User: The target is the glutathione S-transferase GstB from Rhodobacterales.

Target sequence: MKLYGRKTSINVQKVRWLLEELGMAHELQELGGAFGGLDTAEFAALNPNKLVPVLVDGDLVLWESNAILRYLARHHSKGAVEGRSAAEIAQADMWMEWFQSTAFAPLTAVFYQTVRLPRADRDPGTCAAAVQRLNSAYQLLDQQLEGRDFLVAERLTLGDIVVGSSLYRYFTMAFDRPALPALEAYYDRLQQRPAYVEGVMVSYESLRAKES

Starting binder: MSMTKEEKVEEVARLIRKRLKKKGYSKDQAERAVKAFEKASKNMSDAVLERLIELLREPEPDLAHVRGMIVAKMDDDSSDDDLAALRMLSDDI

Model: All structures and binding changes here are computational predictions, not experimental observations.

User: What does A72S+K73V do in the binder's helix 4?

Model: It is computed to be neutral, so the starting design remains the running best. S72 hydrogen-bonds to target Q113, replacing a backbone bond to T126, while V73 gives up the salt bridge to target D123. Added packing elsewhere may offset that loss.

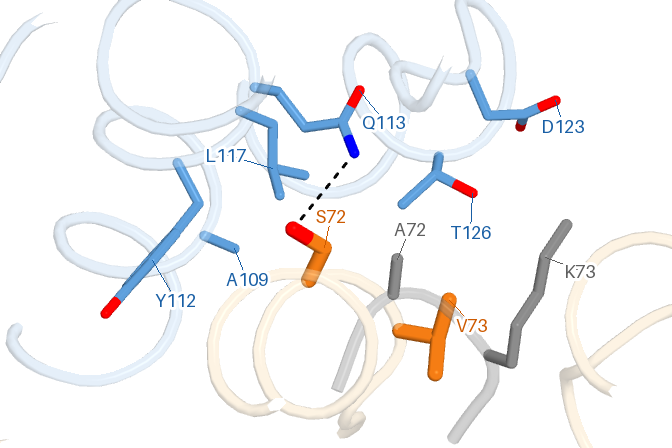
A72S+K73V near target Q113, D123 and T126, with old side chains gray, new ones orange and target residues blue. The close-ups each come from a single predicted structure, whose polar contacts are dashed; some don't hold up in repeat predictions, and the text doesn't count them.

User: And K23Y+D92L, in helix 1 and the C-terminal tail?

Model: This pair is computed to be strongly unfavorable, with no reliable placement of the binder. K23 had a salt bridge to target D39, and D92 a backbone hydrogen bond to target R6. Either substitution could be responsible.

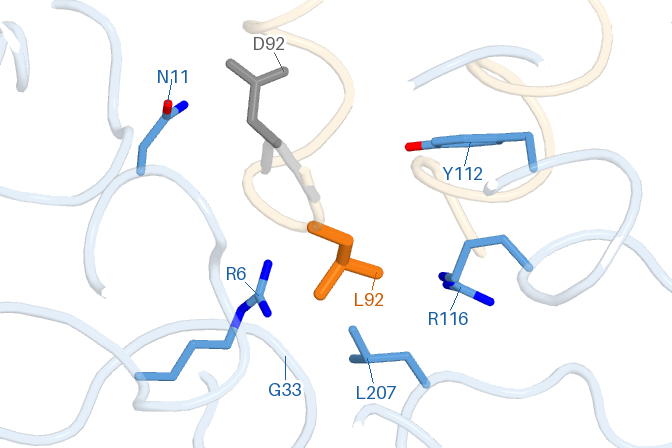
D92L near target R6, N11 and R116.

User: What about R51F in helix 3?

Model: The computed effect is very unfavorable, and no convincing complex forms. R51 packed against target D121 and paired with its charge. Phenylalanine cannot do the latter, which suggests the salt bridge matters.

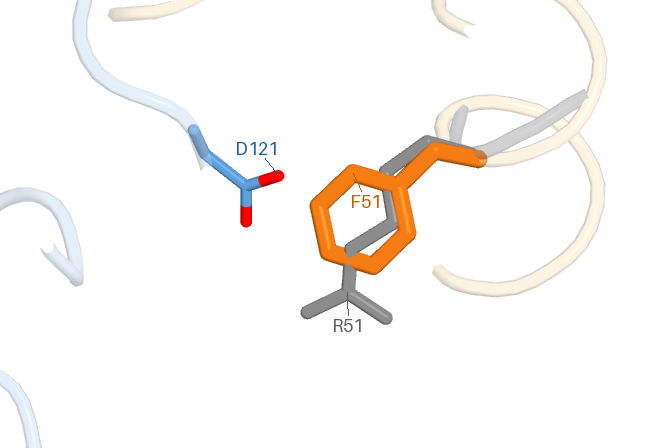
R51F by target D121, overlaid on the running best's pose.

User: How does D91S+D92P fare in the tail?

Model: It is computed to be strongly unfavorable, leaving the binding mode uncertain. D91 lay against target L51, and D92's backbone bonded to target R6. Proline may restrict the tail's shape, but both substitutions also remove negative charge.

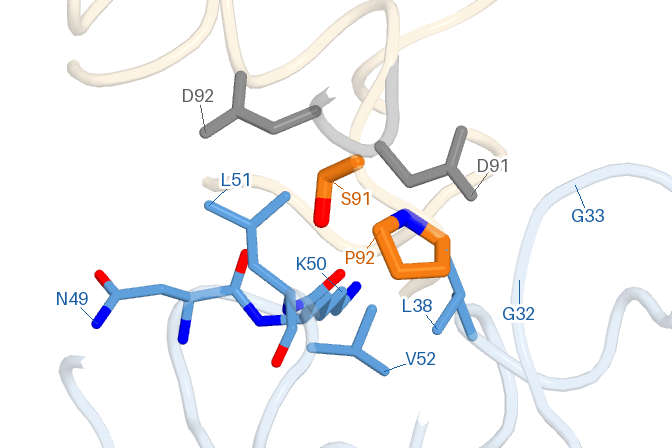
D91S+D92P near target G33, L51 and V52, overlaid on the running best's pose.

User: And D91N alone?

Model: It too is computed to be very unfavorable, with no dependable pose. Asparagine is about the size of aspartate, so the earlier packing on target L51 does not explain this result.

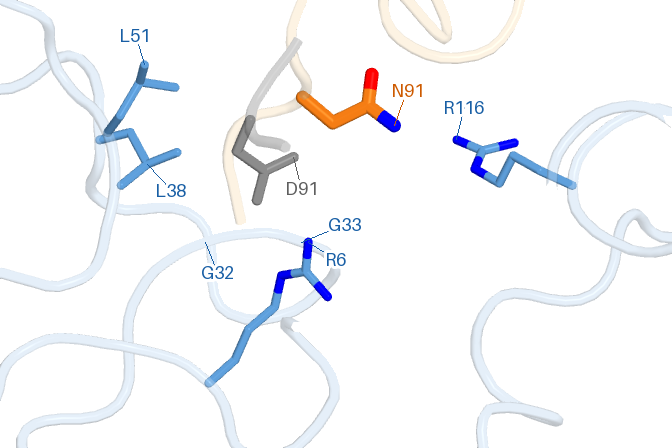
D91N near target R6, L51 and R116, overlaid on the running best's pose.

User: What happens with M69W+D91Q+I93R, in helix 4 and the tail?

Model: The variant is computed to be strongly unfavorable and finds no settled position. M69 touched target D121, D91 touched L51, and I93 packed against T108 and F111. Arginine may suit that largely nonpolar spot poorly, though its effect is not isolated.

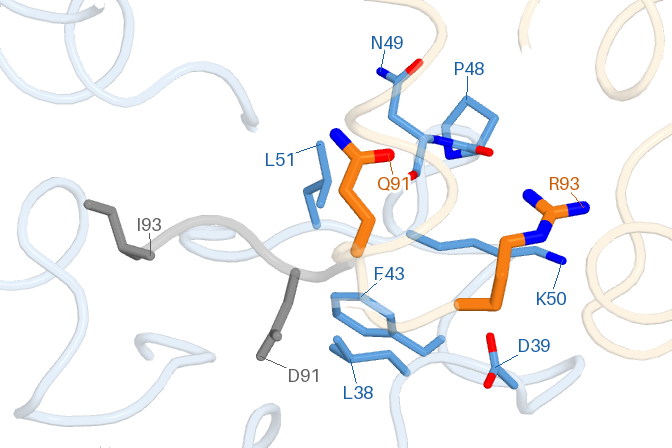
D91Q+I93R near target D39, K50 and L51, overlaid on the running best's pose.

User: What about Y25F+R51Q+R67Y?

Model: Together they are computed to be very unfavorable, without a trustworthy pose. Y25, in the loop after helix 1, hydrogen-bonded to the backbone of target N49, and R67, in helix 4, to target Y112. R51Q removes the charge facing target D121, as R51F did, making it a plausible cause.

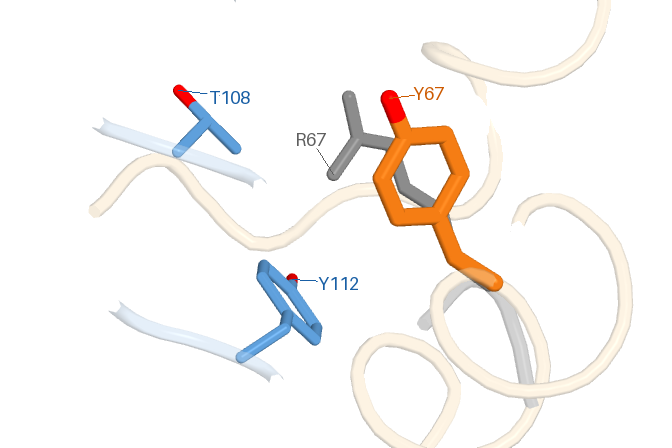
R67Y beside target T108 and Y112.

User: And G68A+D92F, in helix 4 and the tail?

Model: That combination is computed to be strongly unfavorable. A68 packs on target Y112 and L117, which glycine only grazed, and F92 reaches target G33, R116 and L207. However, the binder loses contacts from Y25 to K50, R67 to Y112 and I93 to F111, so the added bulk may displace it.

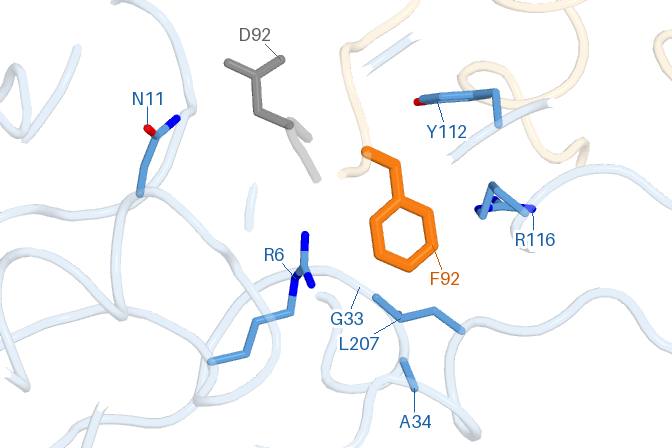
D92F near target G33, R116 and L207.

User: What does G68Y do?

Model: The substitution is computed to be unfavorable. Y68 packs against target T108 and Y112, but binder R67 loses its hydrogen bond to Y112. There may be little room for a large side chain here.

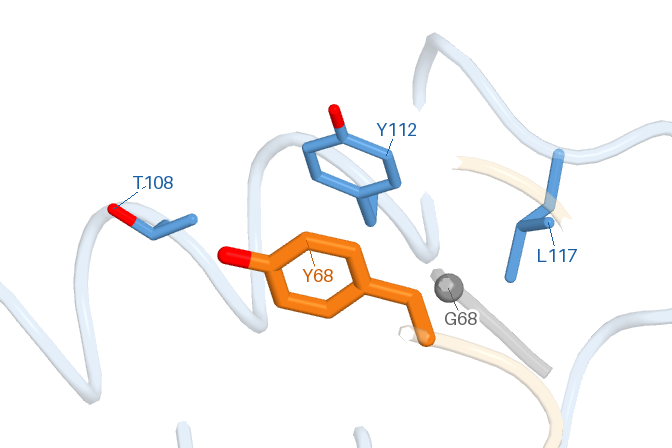
G68Y near target T108, Y112 and L117.

User: How about Y25F by itself?

Model: It is computed to be favorable and becomes the running best. The ring still packs on target K50, though the hydrogen bond to N49 goes with the hydroxyl. In the tail, D92 gains a salt bridge to target R6, which may contribute. The earlier triple variant's result therefore probably came from R51Q, R67Y or both.

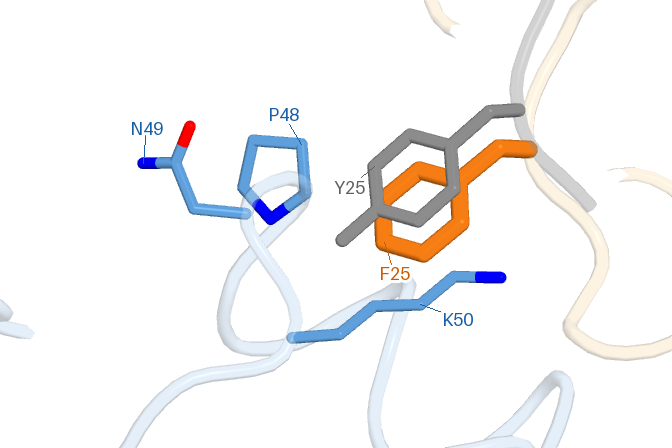
Y25F beside target P48, N49 and K50.

User: What does R67F+L83F+M88L add, across helices 4 and 5?

Model: This set is computed to be favorable, and all three carry forward into the running best. F67 packs on target T108 and Y112, which R67 was by now only brushing. Positions 83 and 88 had no steady contact, but F83 now covers target F104, A105 and T108, and L88 meets N49. Burying this mostly nonpolar helical surface plausibly outweighs losses such as binder D62's salt bridge to R116, although no single substitution can be credited.

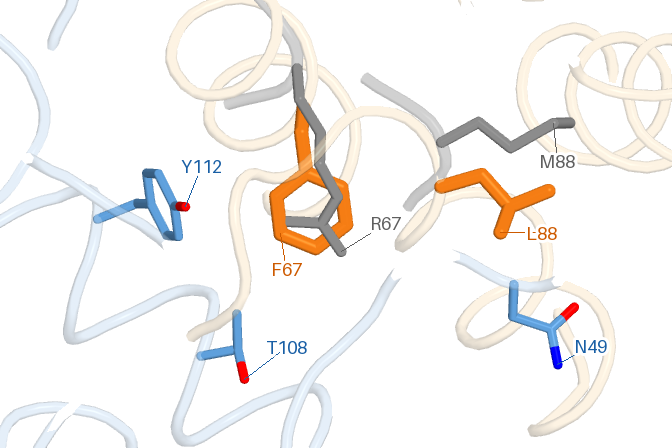
R67F+M88L near target N49, T108 and Y112.

User: And M69I in helix 4?

Model: The computed effect is neutral, and M69 stays. Isoleucine packs on target L117 and D121 just as methionine does, so either nonpolar side chain seems adequate.

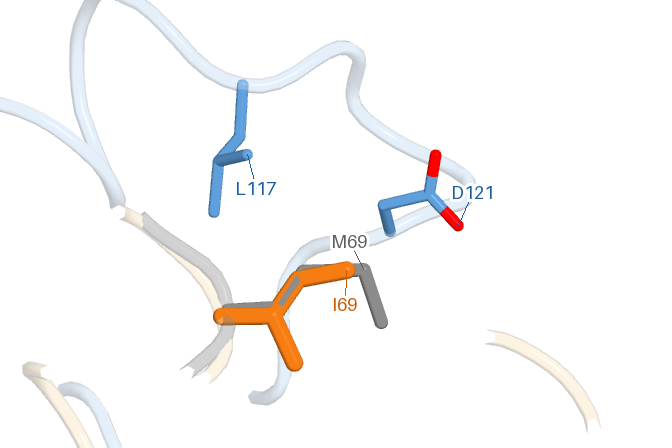
M69I against target L117 and D121.

User: What about K73H+D91A?

Model: It is computed to make little difference and is not kept. H73 rests on target T126, giving up lysine's hydrogen bond there and its salt bridge to D123. A91 loses the salt bridge D91 now makes to target R116. Neither bridge seems essential in this design, although D91N was poorly tolerated in the starting one.

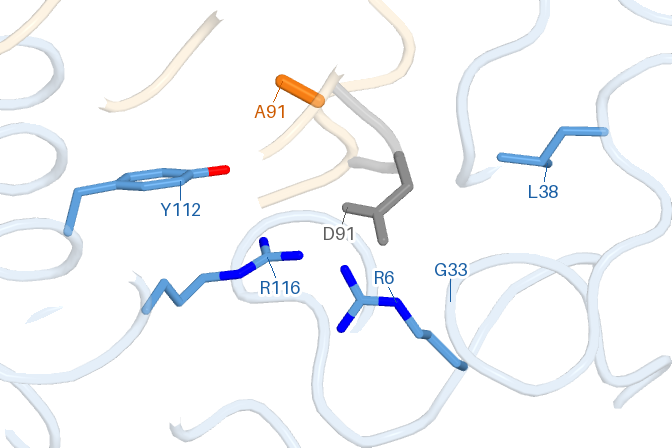
D91A near target G33, Y112 and R116.

User: How does D92S compare?

Model: It is computed to be unfavorable. D92 makes backbone hydrogen bonds to target R6 and R116, bonds to S9 and packs on V52. Serine keeps contact with S9 and V52 but loses both arginines, and neighboring D91 loses its salt bridge. The negative charge may help hold the tail near these basic residues.

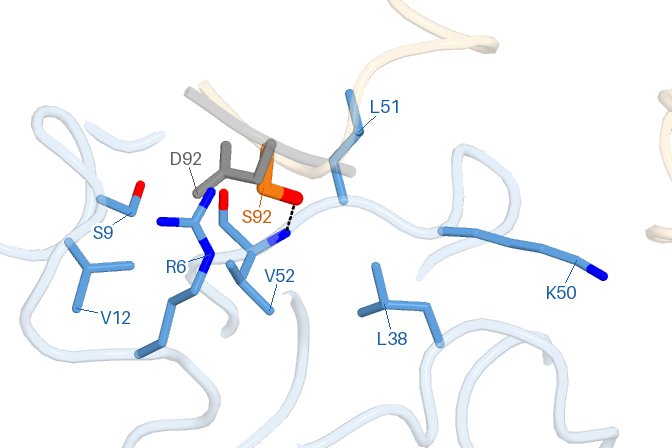
D92S near target R6, S9 and V52.

User: And M69I+D92N?

Model: The pair is computed to be unfavorable. I69 keeps its packing on target L117 and D121, while N92 settles against L51 and V52, losing the bonds to R6, R116 and S9. Since M69I alone was neutral, D92N is the likely cause, again pointing to the charge.

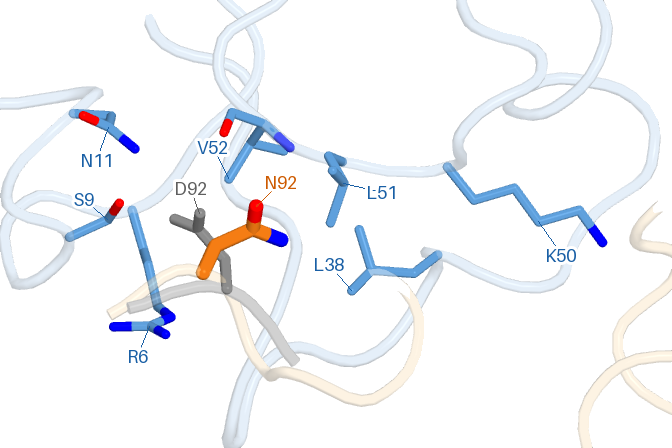
D92N near target R6, S9, L51 and V52.

User: What does E10K do in helix 1?

Model: This charge reversal is computed to be neutral, leaving the running best unchanged. Neither side chain makes steady contact with the target.

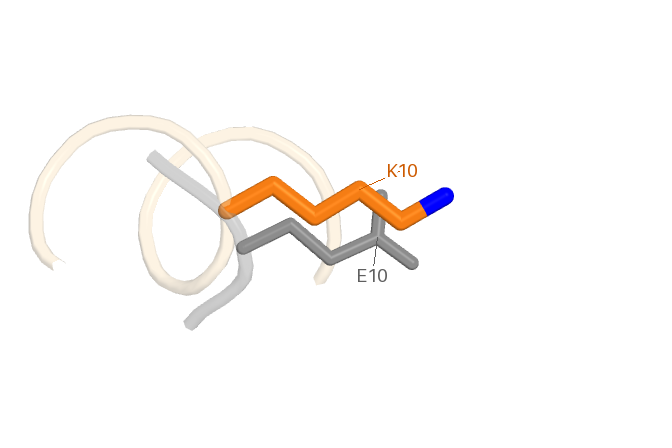
E10K, with no target residue close enough to draw.

User: What about A64S+D80V, in helices 4 and 5?

Model: The variant is computed to be favorable and becomes the running best. S64 hydrogen-bonds to target Y112 and R116, which alanine scarcely reached. V80 packs on target S101 as aspartate did, but without a charge to bury, and binder K23 regains packing on D39. Either substitution could account for the gain.

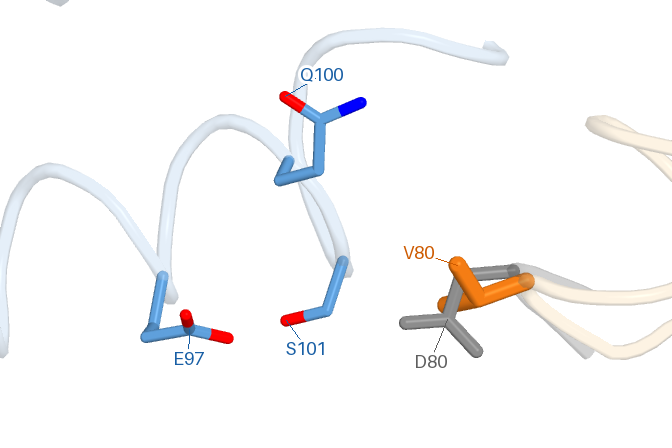
D80V near target E97, Q100 and S101.

User: Which design is best overall?

Model: The one carrying Y25F+A64S+R67F+D80V+L83F+M88L. Its computed binding is far more favorable than the starting design's, and its interface is predicted with confidence.

Final binder: MSMTKEEKVEEVARLIRKRLKKKGFSKDQAERAVKAFEKASKNMSDAVLERLIELLREPEPDLSHVFGMIVAKMDDDSSVDDFAALRLLSDDI

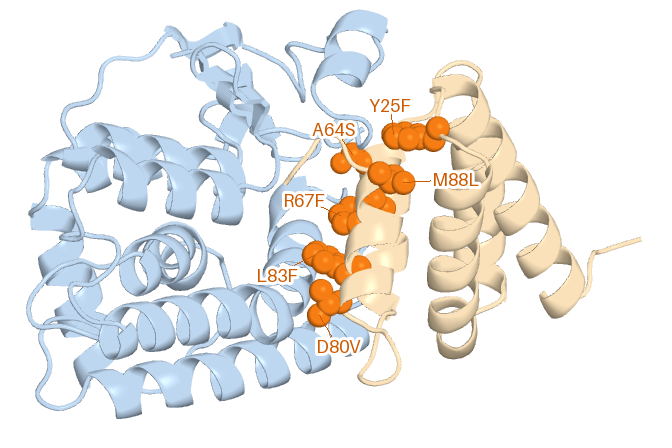
The final complex, with the target pale blue, the binder pale orange and side chains that differ from the start as orange spheres.

User: What does this target want from a binder?

Model: The predictions favor nonpolar cover for the target's helical surface from F104 to Y112, supplied by binder F67, F83 and I93. They also favor F25 and L88 against the target's N49–K50 loop, V80 on S101, and a small hydrogen-bonding S64 by Y112 and R116. Several of these arrived together, so their individual worth is uncertain.

Among charged residues, the predictions most clearly favor R51 opposite target D121, and D92 near target R6 and R116. K23 pairs with target D39 but was never changed alone. Position 69 accepts methionine or isoleucine, position 73 appears tolerant, and position 91 seems to depend on context.

The predictions argue against a bulky residue at 68 and against removing the charge at 51 or 92.